User: The target is a protein listed as "Cytoplasmic protein".

Target sequence: MKKILLVAFQGQPMCFIHVLLNGLELKTAGHECKIIIEGEATTLIPEIIKESHFLHGLYNQVKEAGLIEGVCKACSMKMQVFEQIEKTGLPLLDDMSGHPGMVKYIEKGFEIVNF

Starting antibody Fv, with heavy (HC) and light (LC) chains each numbered sequentially: VH: QVQLVQSGAEVKKPGASVKVSCKASGYTSSFLTINWVRQAPGQGLEWMGEILPKYDFKYYDEKFQGRVTMTRDTSISTAYMELSRLRSDDTAVYYCARAHILLNLGLDYWGQGTTVTVSS VL: DIQMTQSPSFLSASVGDRVTITCRASQSIGNNLAWYQQKPEKAPKRLIYKASTLASGVPSRFSGSGSGTEFTLTISSLQPEDFATYYCQQRETLPLTFGQGTKLEIK

Co-folded model of the target and the binder:
């Protein structure tokens, strides 16, 4: 059993699909997976929650599987999507000067994979 | 040996719907998609959309939004494409073709094609 | 949408000739380009993927090159069985798009 932290940084939907699919595959294979959404990827959240977005179904499967650890608070403010993300109820992560800290995941035995 | 086998030819009247099946045999993977591509007589290839059967991910070309539905039955390794409100210019050969959603491999295996004729 | 433009639309050549077909993308697609051969009344067959990687079972006289916006398919010594229509295709972005095709006739 592996522990994998997937960090989504890119704002392109076709980059983000890698995060969603690998997250579902890790869980299906019996591994622990957590997903952090940072950088330009924060801009995807307000659109992907709309039923018309082509990744909506994959995103919901990932969310319902409990894989989303949270969204970078500082990044969401910089990208001007903070208020929209706050309404989602997703955790806003800020324990490293407004950004999600990585050390706690490393100490818990997570391997970190950036996308 | 990977093989895609499609359902037989169809003749339809304008306004009807058609549903084409594509059965995949051989190796299967969570990341393999079935793409639907059509070709009108004497014309080029026109992509219609794709489905990722395991996770029911779908993407339709905008030209077909509202008329096309792609579905699957993973228990029999079969994908379906249904096109509604048929017109005479929907007359074409309809192909299914396999791709990998994450890898840059192109459309590696193709079905034999299904001729759909729409005539008054 | 990314537009794929092939040139020429038609090409006539003799057995043994070197043939080159060009495909241009309306914006960069990196190396996410494939080439297909389609013979009359048959399904297309993949020749090349990742712009330059030869598919299994495809004769070595076929080769692909290019990246970004401009790509070529080359047949180094044309054979009678190479009479077909050739298509390029990108999937850097959705929707997937094809070039309009190049019909190759053998003299």
């Amino acid at each position: 059993m592996k522990k994998i932290l997937l960090v989504a940084f890119q704002g392109q939907p076709m980059c983000f699909i890698h995060v969603l699919l690998n997250g579902l595959e890790l869980k299906t294979a019996g591994h622990e997976c957590k997903i952090i959404i940072e950088g330009e990827a924060t801009t995807l959240i307000p659109e992907i929650i709309k039923e018309s977005h082509f990744l909506h179904g994959l995103y919901n499967q990932v969310k319902e599987a409990g894989l989303i650890e949270g969204v970078c608070k500082a990044c969401s403010m910089k990208m001007q999507v903070f208020e929209q993300i706050e309404k989602t109820g997703l955790p806003l992560l800020d324990d490293m000067s407004g950004h999600p800290g990585m050390v706690k995941y490393i100490e818990k035995g997570f391997e970190i994979v950036n996308f | 040996q990977v093989q895609l086998v499609q359902s037989g030819a169809e003749v339809k009247k304008p306004g009807a719907s058609v549903k084409v099946s594509c059965k995949a045999s051989g190796y299967t993977s969570s990341f393999l998609t079935i793409n639907w591509v059509r070709q009108a007589p004497g014309q080029g290839l026109e992509w219609m959309g794709e489905i990722l059967p395991k996770y029911d991910f779908k993407y339709y070309d905008e030209k077909f939004q509202g008329r096309v539905t792609m579905t699957r039955d993973t228990s029999i390794s079969t994908a379906y494409m249904e096109l509604s409100r048929l017109r005479s210019d929907d007359t074409a050969v309809y192909y299914c073709a396999r791709a990998h959603i994450l890898l840059n491999l192109g459309l590696d295996y193709w079905g034999q094609g299904t001729t759909v004729t729409v005539s008054s | 949408d990314i537009q794929m433009t092939q040139s020429p639309s038609f090409l006539s050549a003799s057995v043994g000739d070197r043939v080159t077909i060009t495909c241009r993308a309306s914006q960069s697609i990196g190396n996410n380009l494939a080439w297909y051969q389609q013979k009359p009344e048959k399904a297309p067959k993949r020749l090349i993927y990742k712009a330059s990687t030869l598919a299994s079972g495809v004769p070595s006289r076929f080769s692909g090159s290019g990246s970004g916006t401009e790509f070529t398919l080359t047949i180094s010594s044309l054979q009678p069985e190479d009479f077909a229509t050739y298509y390029c295709q990108q999937r850097e972005t959705l929707p997937l798009t094809f070039g309009q095709g190049t019909k190759l006739e053998i003299k």

Model: All structures and binding outcomes here are computed predictions, not measurements.

User: HC Phe31 rests against the target's Leu21 and Glu25. What would you expect from HC F31Y?

Model: Expect much weaker binding. The variant has no reliable predicted placement on the target. Tyrosine adds only a hydroxyl, so this spot may not accommodate the extra length or polarity.

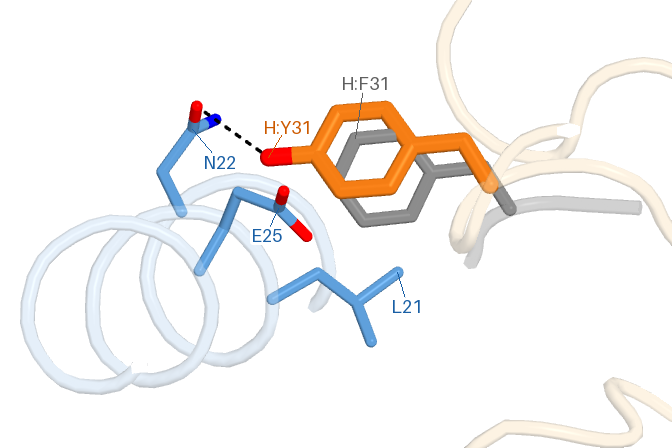
HC F31Y near target Leu21, Asn22 and Glu25, with the old side chain gray, the new one orange and target residues blue. Here and below, any dashes link polar atoms that lie close in one sampled model; a bond that most other predictions lack is treated as absent in the text.

User: HC Asp56 has no stable target contact. Does HC D56R do anything to binding?

Model: Yes, it strengthens predicted binding, and this becomes the working design. Arg56 forms a salt bridge with target Glu64, lies against Gly57 and Gln61, and makes backbone hydrogen bonds with Leu58 and Gln61. Nearby, HC Tyr55 trades its hydrogen bond to Gln61 for packing, and HC Leu52 eases off Leu21. A long, positive side chain probably suits Glu64 better than a short, negative one.

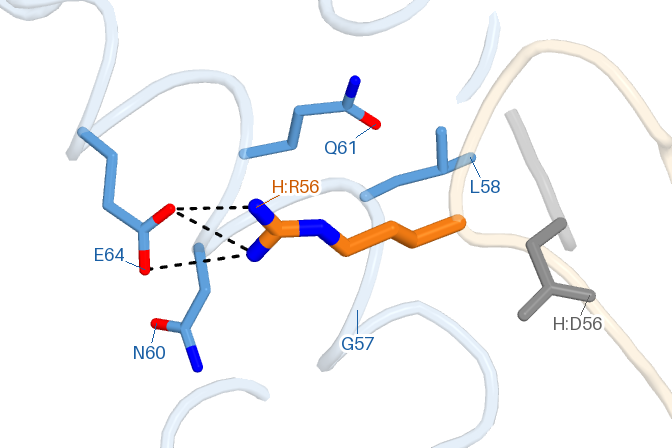
HC D56R near target Gly57, Leu58, Gln61 and Glu64.

User: HC Phe31 touches target Leu21 and Glu25, and HC Leu102 touches His18 and Leu21. Does HC F31L/L102K bind more tightly than the working design?

Model: No, it is predicted to bind far less tightly, with no convincing complex. Burying a lysine beside Leu21 could be costly, but either swap may be responsible.

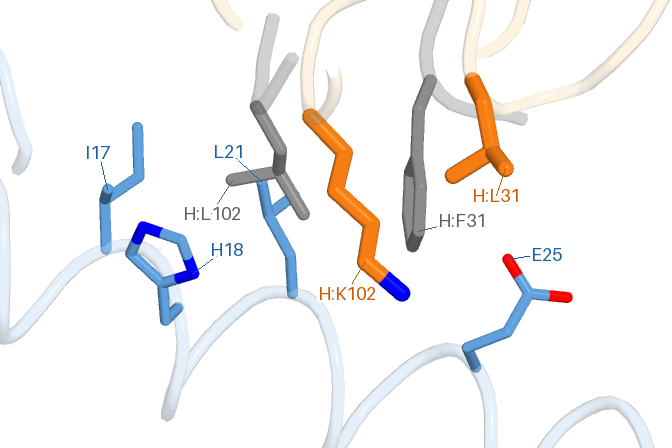
HC F31L/L102K overlaid on the earlier pose, near target Ile17, His18, Leu21 and Glu25.

User: HC Arg56 engages target Gly57, Leu58, Gln61 and Glu64, while HC Ala99 has no regular partner. Would you keep HC R56D/A99S or drop it?

Model: Drop it; predicted binding suffers badly, and the docking becomes uncertain. Losing the Glu64 salt bridge probably hurts. The starting design docks with Asp56, however, so Ser99 may contribute too.

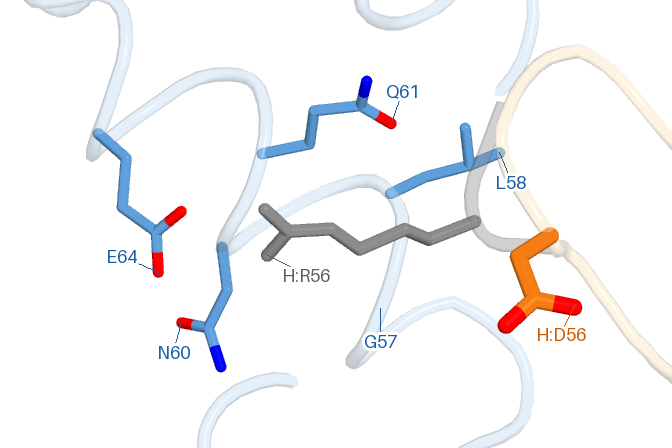
HC R56D overlaid on the earlier pose, near target Gly57, Leu58, Gln61 and Glu64.

User: What's the verdict on HC F31M, which replaces the ring lying against target Leu21 and Glu25?

Model: Favorable: stronger predicted binding, so Met31 joins the working design. It touches the same residues, so the contacts alone don't explain the gain. A flexible, nonpolar chain may fit here more easily than a rigid ring.

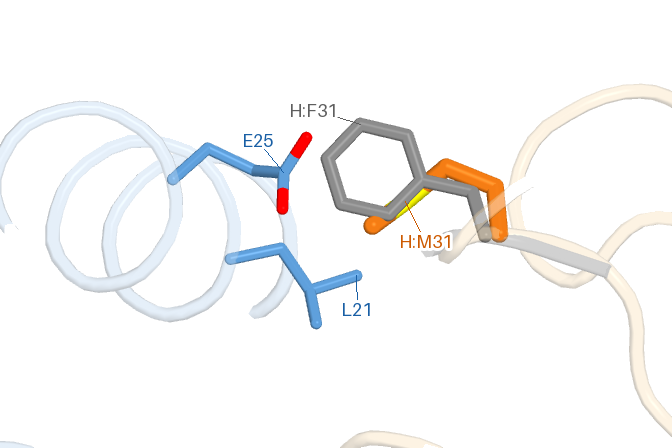
HC F31M beside target Leu21 and Glu25.

User: HC Tyr59 leans on target Phe54. What is the expected outcome of HC Y59V?

Model: Probably greatly diminished binding. No dependable bound arrangement emerges. Valine is likely too short to replace the contact between aromatic rings.

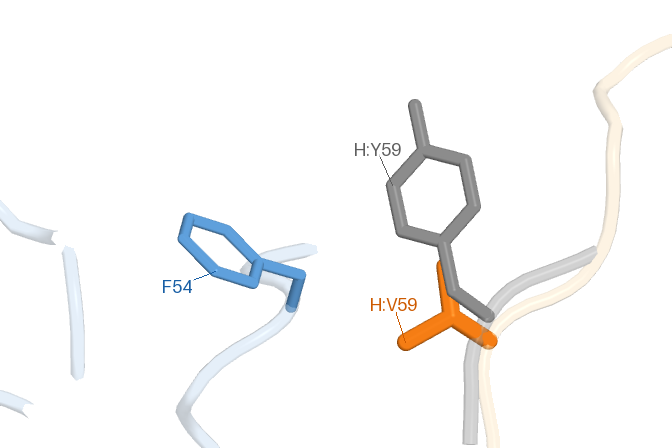
HC Y59V overlaid on the earlier pose, beside target Phe54.

User: HC Leu105 makes no lasting contact with the target. What would you expect from HC L105K?

Model: Expect roughly unchanged binding, so the working design keeps leucine. Lysine also finds no steady partner, which probably explains the indifference.

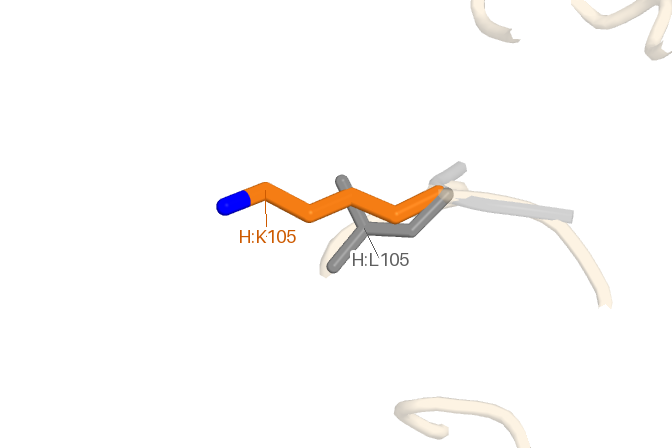
HC L105K, with no target residue close enough to draw.

User: HC Lys54 forms a salt bridge with target Glu25. HC Tyr55 hydrogen-bonds to Glu25 and packs against it, Leu24, Leu58 and Gln61. Does HC K54Y/Y55L affect binding?

Model: Yes, it sharply weakens predicted binding, leaving no trustworthy placement. Removing both polar links to Glu25 is a plausible cause, though the swaps can't be judged separately.

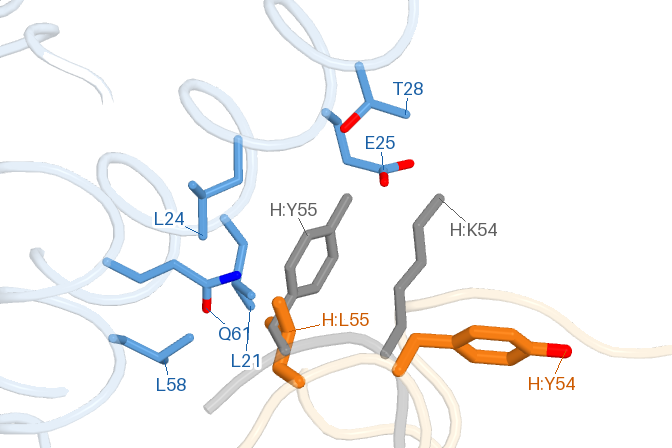
HC K54Y/Y55L overlaid on the earlier pose, near target Leu24, Glu25, Leu58 and Gln61.

User: HC Arg56 lies along target Gly57, Leu58 and Gln61 and pairs with Glu64. Does HC R56T bind more tightly than the working design?

Model: No, far less tightly in the prediction, and its position on the target is uncertain. Threonine lacks both the reach and the charge for a salt bridge to Glu64, which suggests that arginine's side chain matters beyond the backbone bonds.

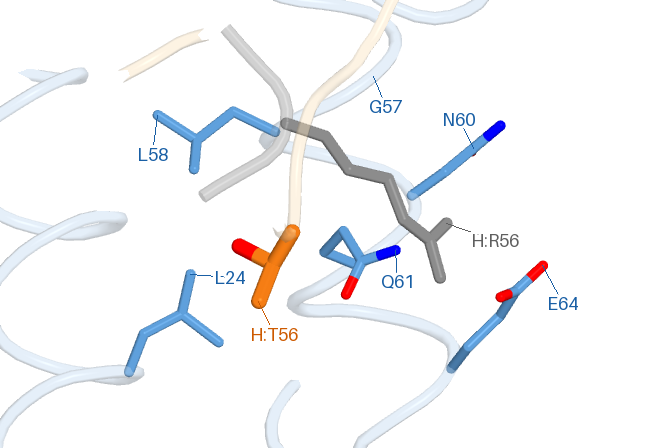
HC R56T near target Gly57, Leu58, Gln61 and Glu64.

User: HC Phe57 nestles among target Ile17, Phe54 and Leu58. Would you keep HC F57L or drop it?

Model: Drop it; modelled binding suffers greatly. Leu57 retains only Phe54. Its neighbor HC Arg56 loses its Gly57 contact and its backbone hydrogen bonds, although HC Tyr55 gains a backbone hydrogen bond to Gln61. The larger ring seems both to fill this hydrophobic patch and to steady the loop.

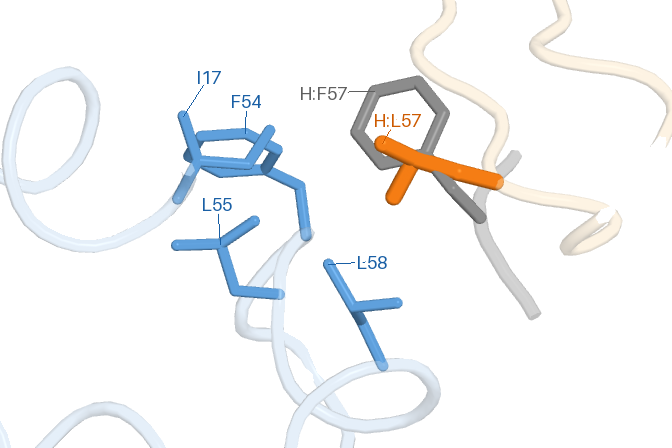
HC F57L among target Ile17, Phe54, Leu55 and Leu58.

User: HC Arg56 holds target Gly57, Leu58, Gln61 and Glu64, while LC Arg91 only grazes Met14. What's the verdict on HC R56S/LC R91W?

Model: Unfavorable: much weaker predicted binding. Ser56 has no stable contact, Trp91 just brushes target Phe54, and the binder shifts. HC Ser30 and Met31 lose Glu25, and HC Phe57 loses Phe54, while HC Met31 picks up Met14 and Ile17, and HC Leu52 picks up Leu58. Losing the Arg56 anchor may allow the shift, but the bulky tryptophan could also drive it.

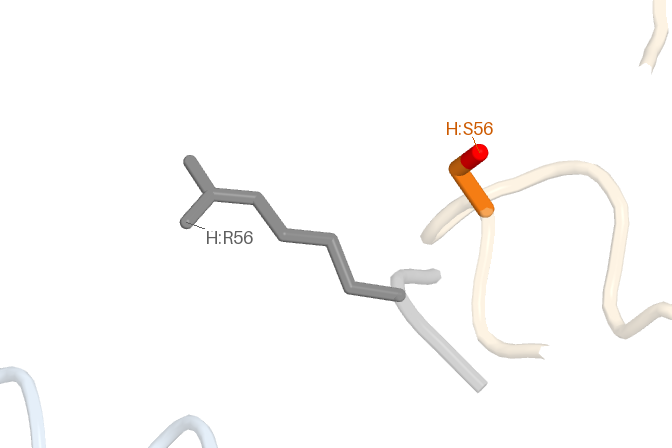
HC R56S, with the old binder overlaid on the new pose and no target residue close enough to draw.

User: Neither HC Leu105 nor LC Pro95 consistently touches the target. What is the expected outcome of HC L105K/LC P95E?

Model: Probably improved binding, and both swaps enter the working design. Neither new residue makes a steady target contact, so the contacts offer no explanation. Because HC L105K alone is predicted to be neutral, the gain likely comes from LC P95E or from the combination.

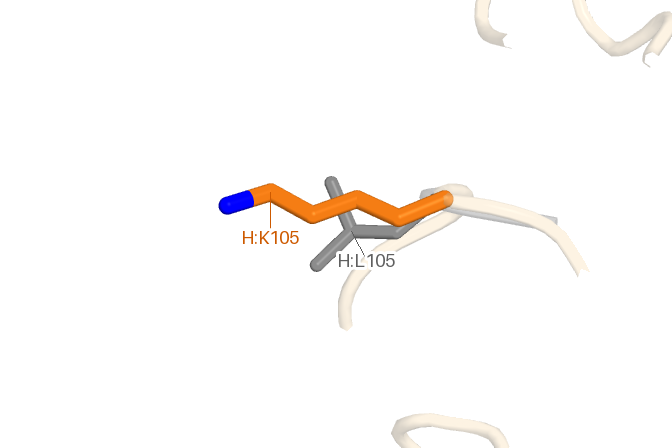
HC L105K, with no target residue near enough to show.

User: HC Ser30 hydrogen-bonds to target Glu25, and HC Leu52 skims Leu21. What would you expect from HC S30R/L52H?

Model: Expect much weaker binding. Arg30 lies against Glu25 and Thr28 without the hydrogen bond, and His52 has no stable partner. HC Met31 and Tyr55 stop packing against Glu25, and Tyr55 also leaves Gln61 for Leu21 and Leu58. A disturbed fit around Glu25 may be the cost, though neither swap is isolated.

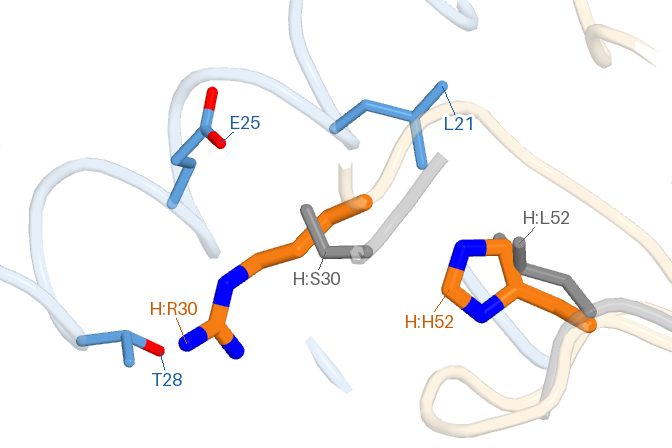
HC S30R/L52H near target Leu21, Glu25 and Thr28.

User: HC Tyr55 touches target Leu24 and Gln61 and hydrogen-bonds to Glu25. HC Arg56 meets Gly57, Leu58, Gln61 and Glu64. Does HC Y55W/R56H change binding?

Model: Yes, it greatly weakens predicted binding. Trp55 packs against Leu21, Leu24, Leu58 and Gln61 but loses the Glu25 hydrogen bond. His56 preserves the packing and backbone bonds but lacks the Glu64 salt bridge. Packing apparently cannot replace those polar links, though each swap's share is unknown.

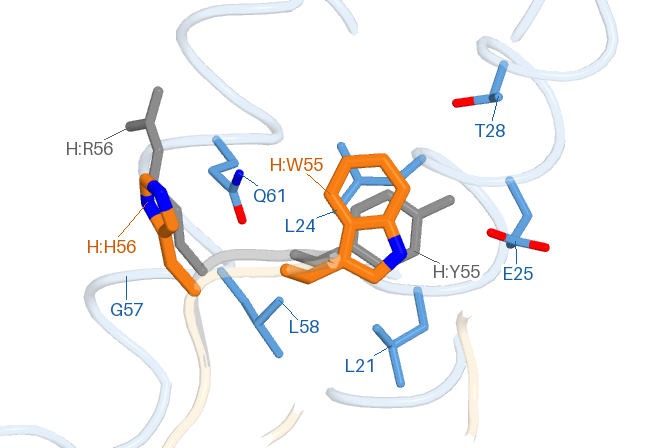
HC Y55W/R56H near target Leu21, Leu24, Glu25, Gly57, Leu58 and Gln61.

User: Which design comes out best overall?

Model: The one carrying HC F31M/D56R/L105K and LC P95E. Its modelled interface is confident, and its predicted binding is far better than the starting design's.

Its sequence: VH: QVQLVQSGAEVKKPGASVKVSCKASGYTSSMLTINWVRQAPGQGLEWMGEILPKYRFKYYDEKFQGRVTMTRDTSISTAYMELSRLRSDDTAVYYCARAHILLNKGLDYWGQGTTVTVSS VL: DIQMTQSPSFLSASVGDRVTITCRASQSIGNNLAWYQQKPEKAPKRLIYKASTLASGVPSRFSGSGSGTEFTLTISSLQPEDFATYYCQQRETLELTFGQGTKLEIK

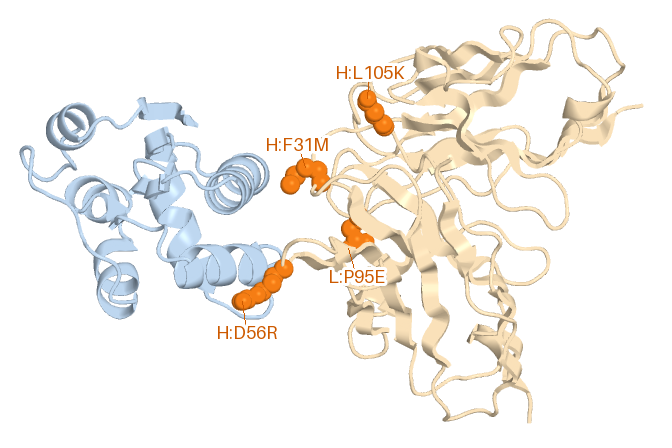
The whole final complex, with the target pale blue, the binder pale orange and side chains that differ from the start as orange spheres.

User: What does this target want from a binder?

Model: The predictions favor a hydrophobic center with polar anchors at the target's Glu25 and Glu64. In the center, nonpolar HC Met31, Ile101 and Leu102 cover the helix around target Leu21. Aromatic HC Phe57 and Tyr59 join LC Leu94 around target Phe54. For the anchors, HC Ser30 and Tyr55 offer hydrogen bonds to Glu25, and the long, positive HC Arg56 reaches Glu64. LC Glu95 with HC Lys105 is also favored, without steady target contact.

The predictions argue against tyrosine at HC 31, a short side chain at HC 56, and smaller aliphatic residues in place of the rings at HC 57 and 59. On the less certain evidence of paired swaps, they also discourage a charge at HC 102 and giving up the hydrogen bonds to Glu25.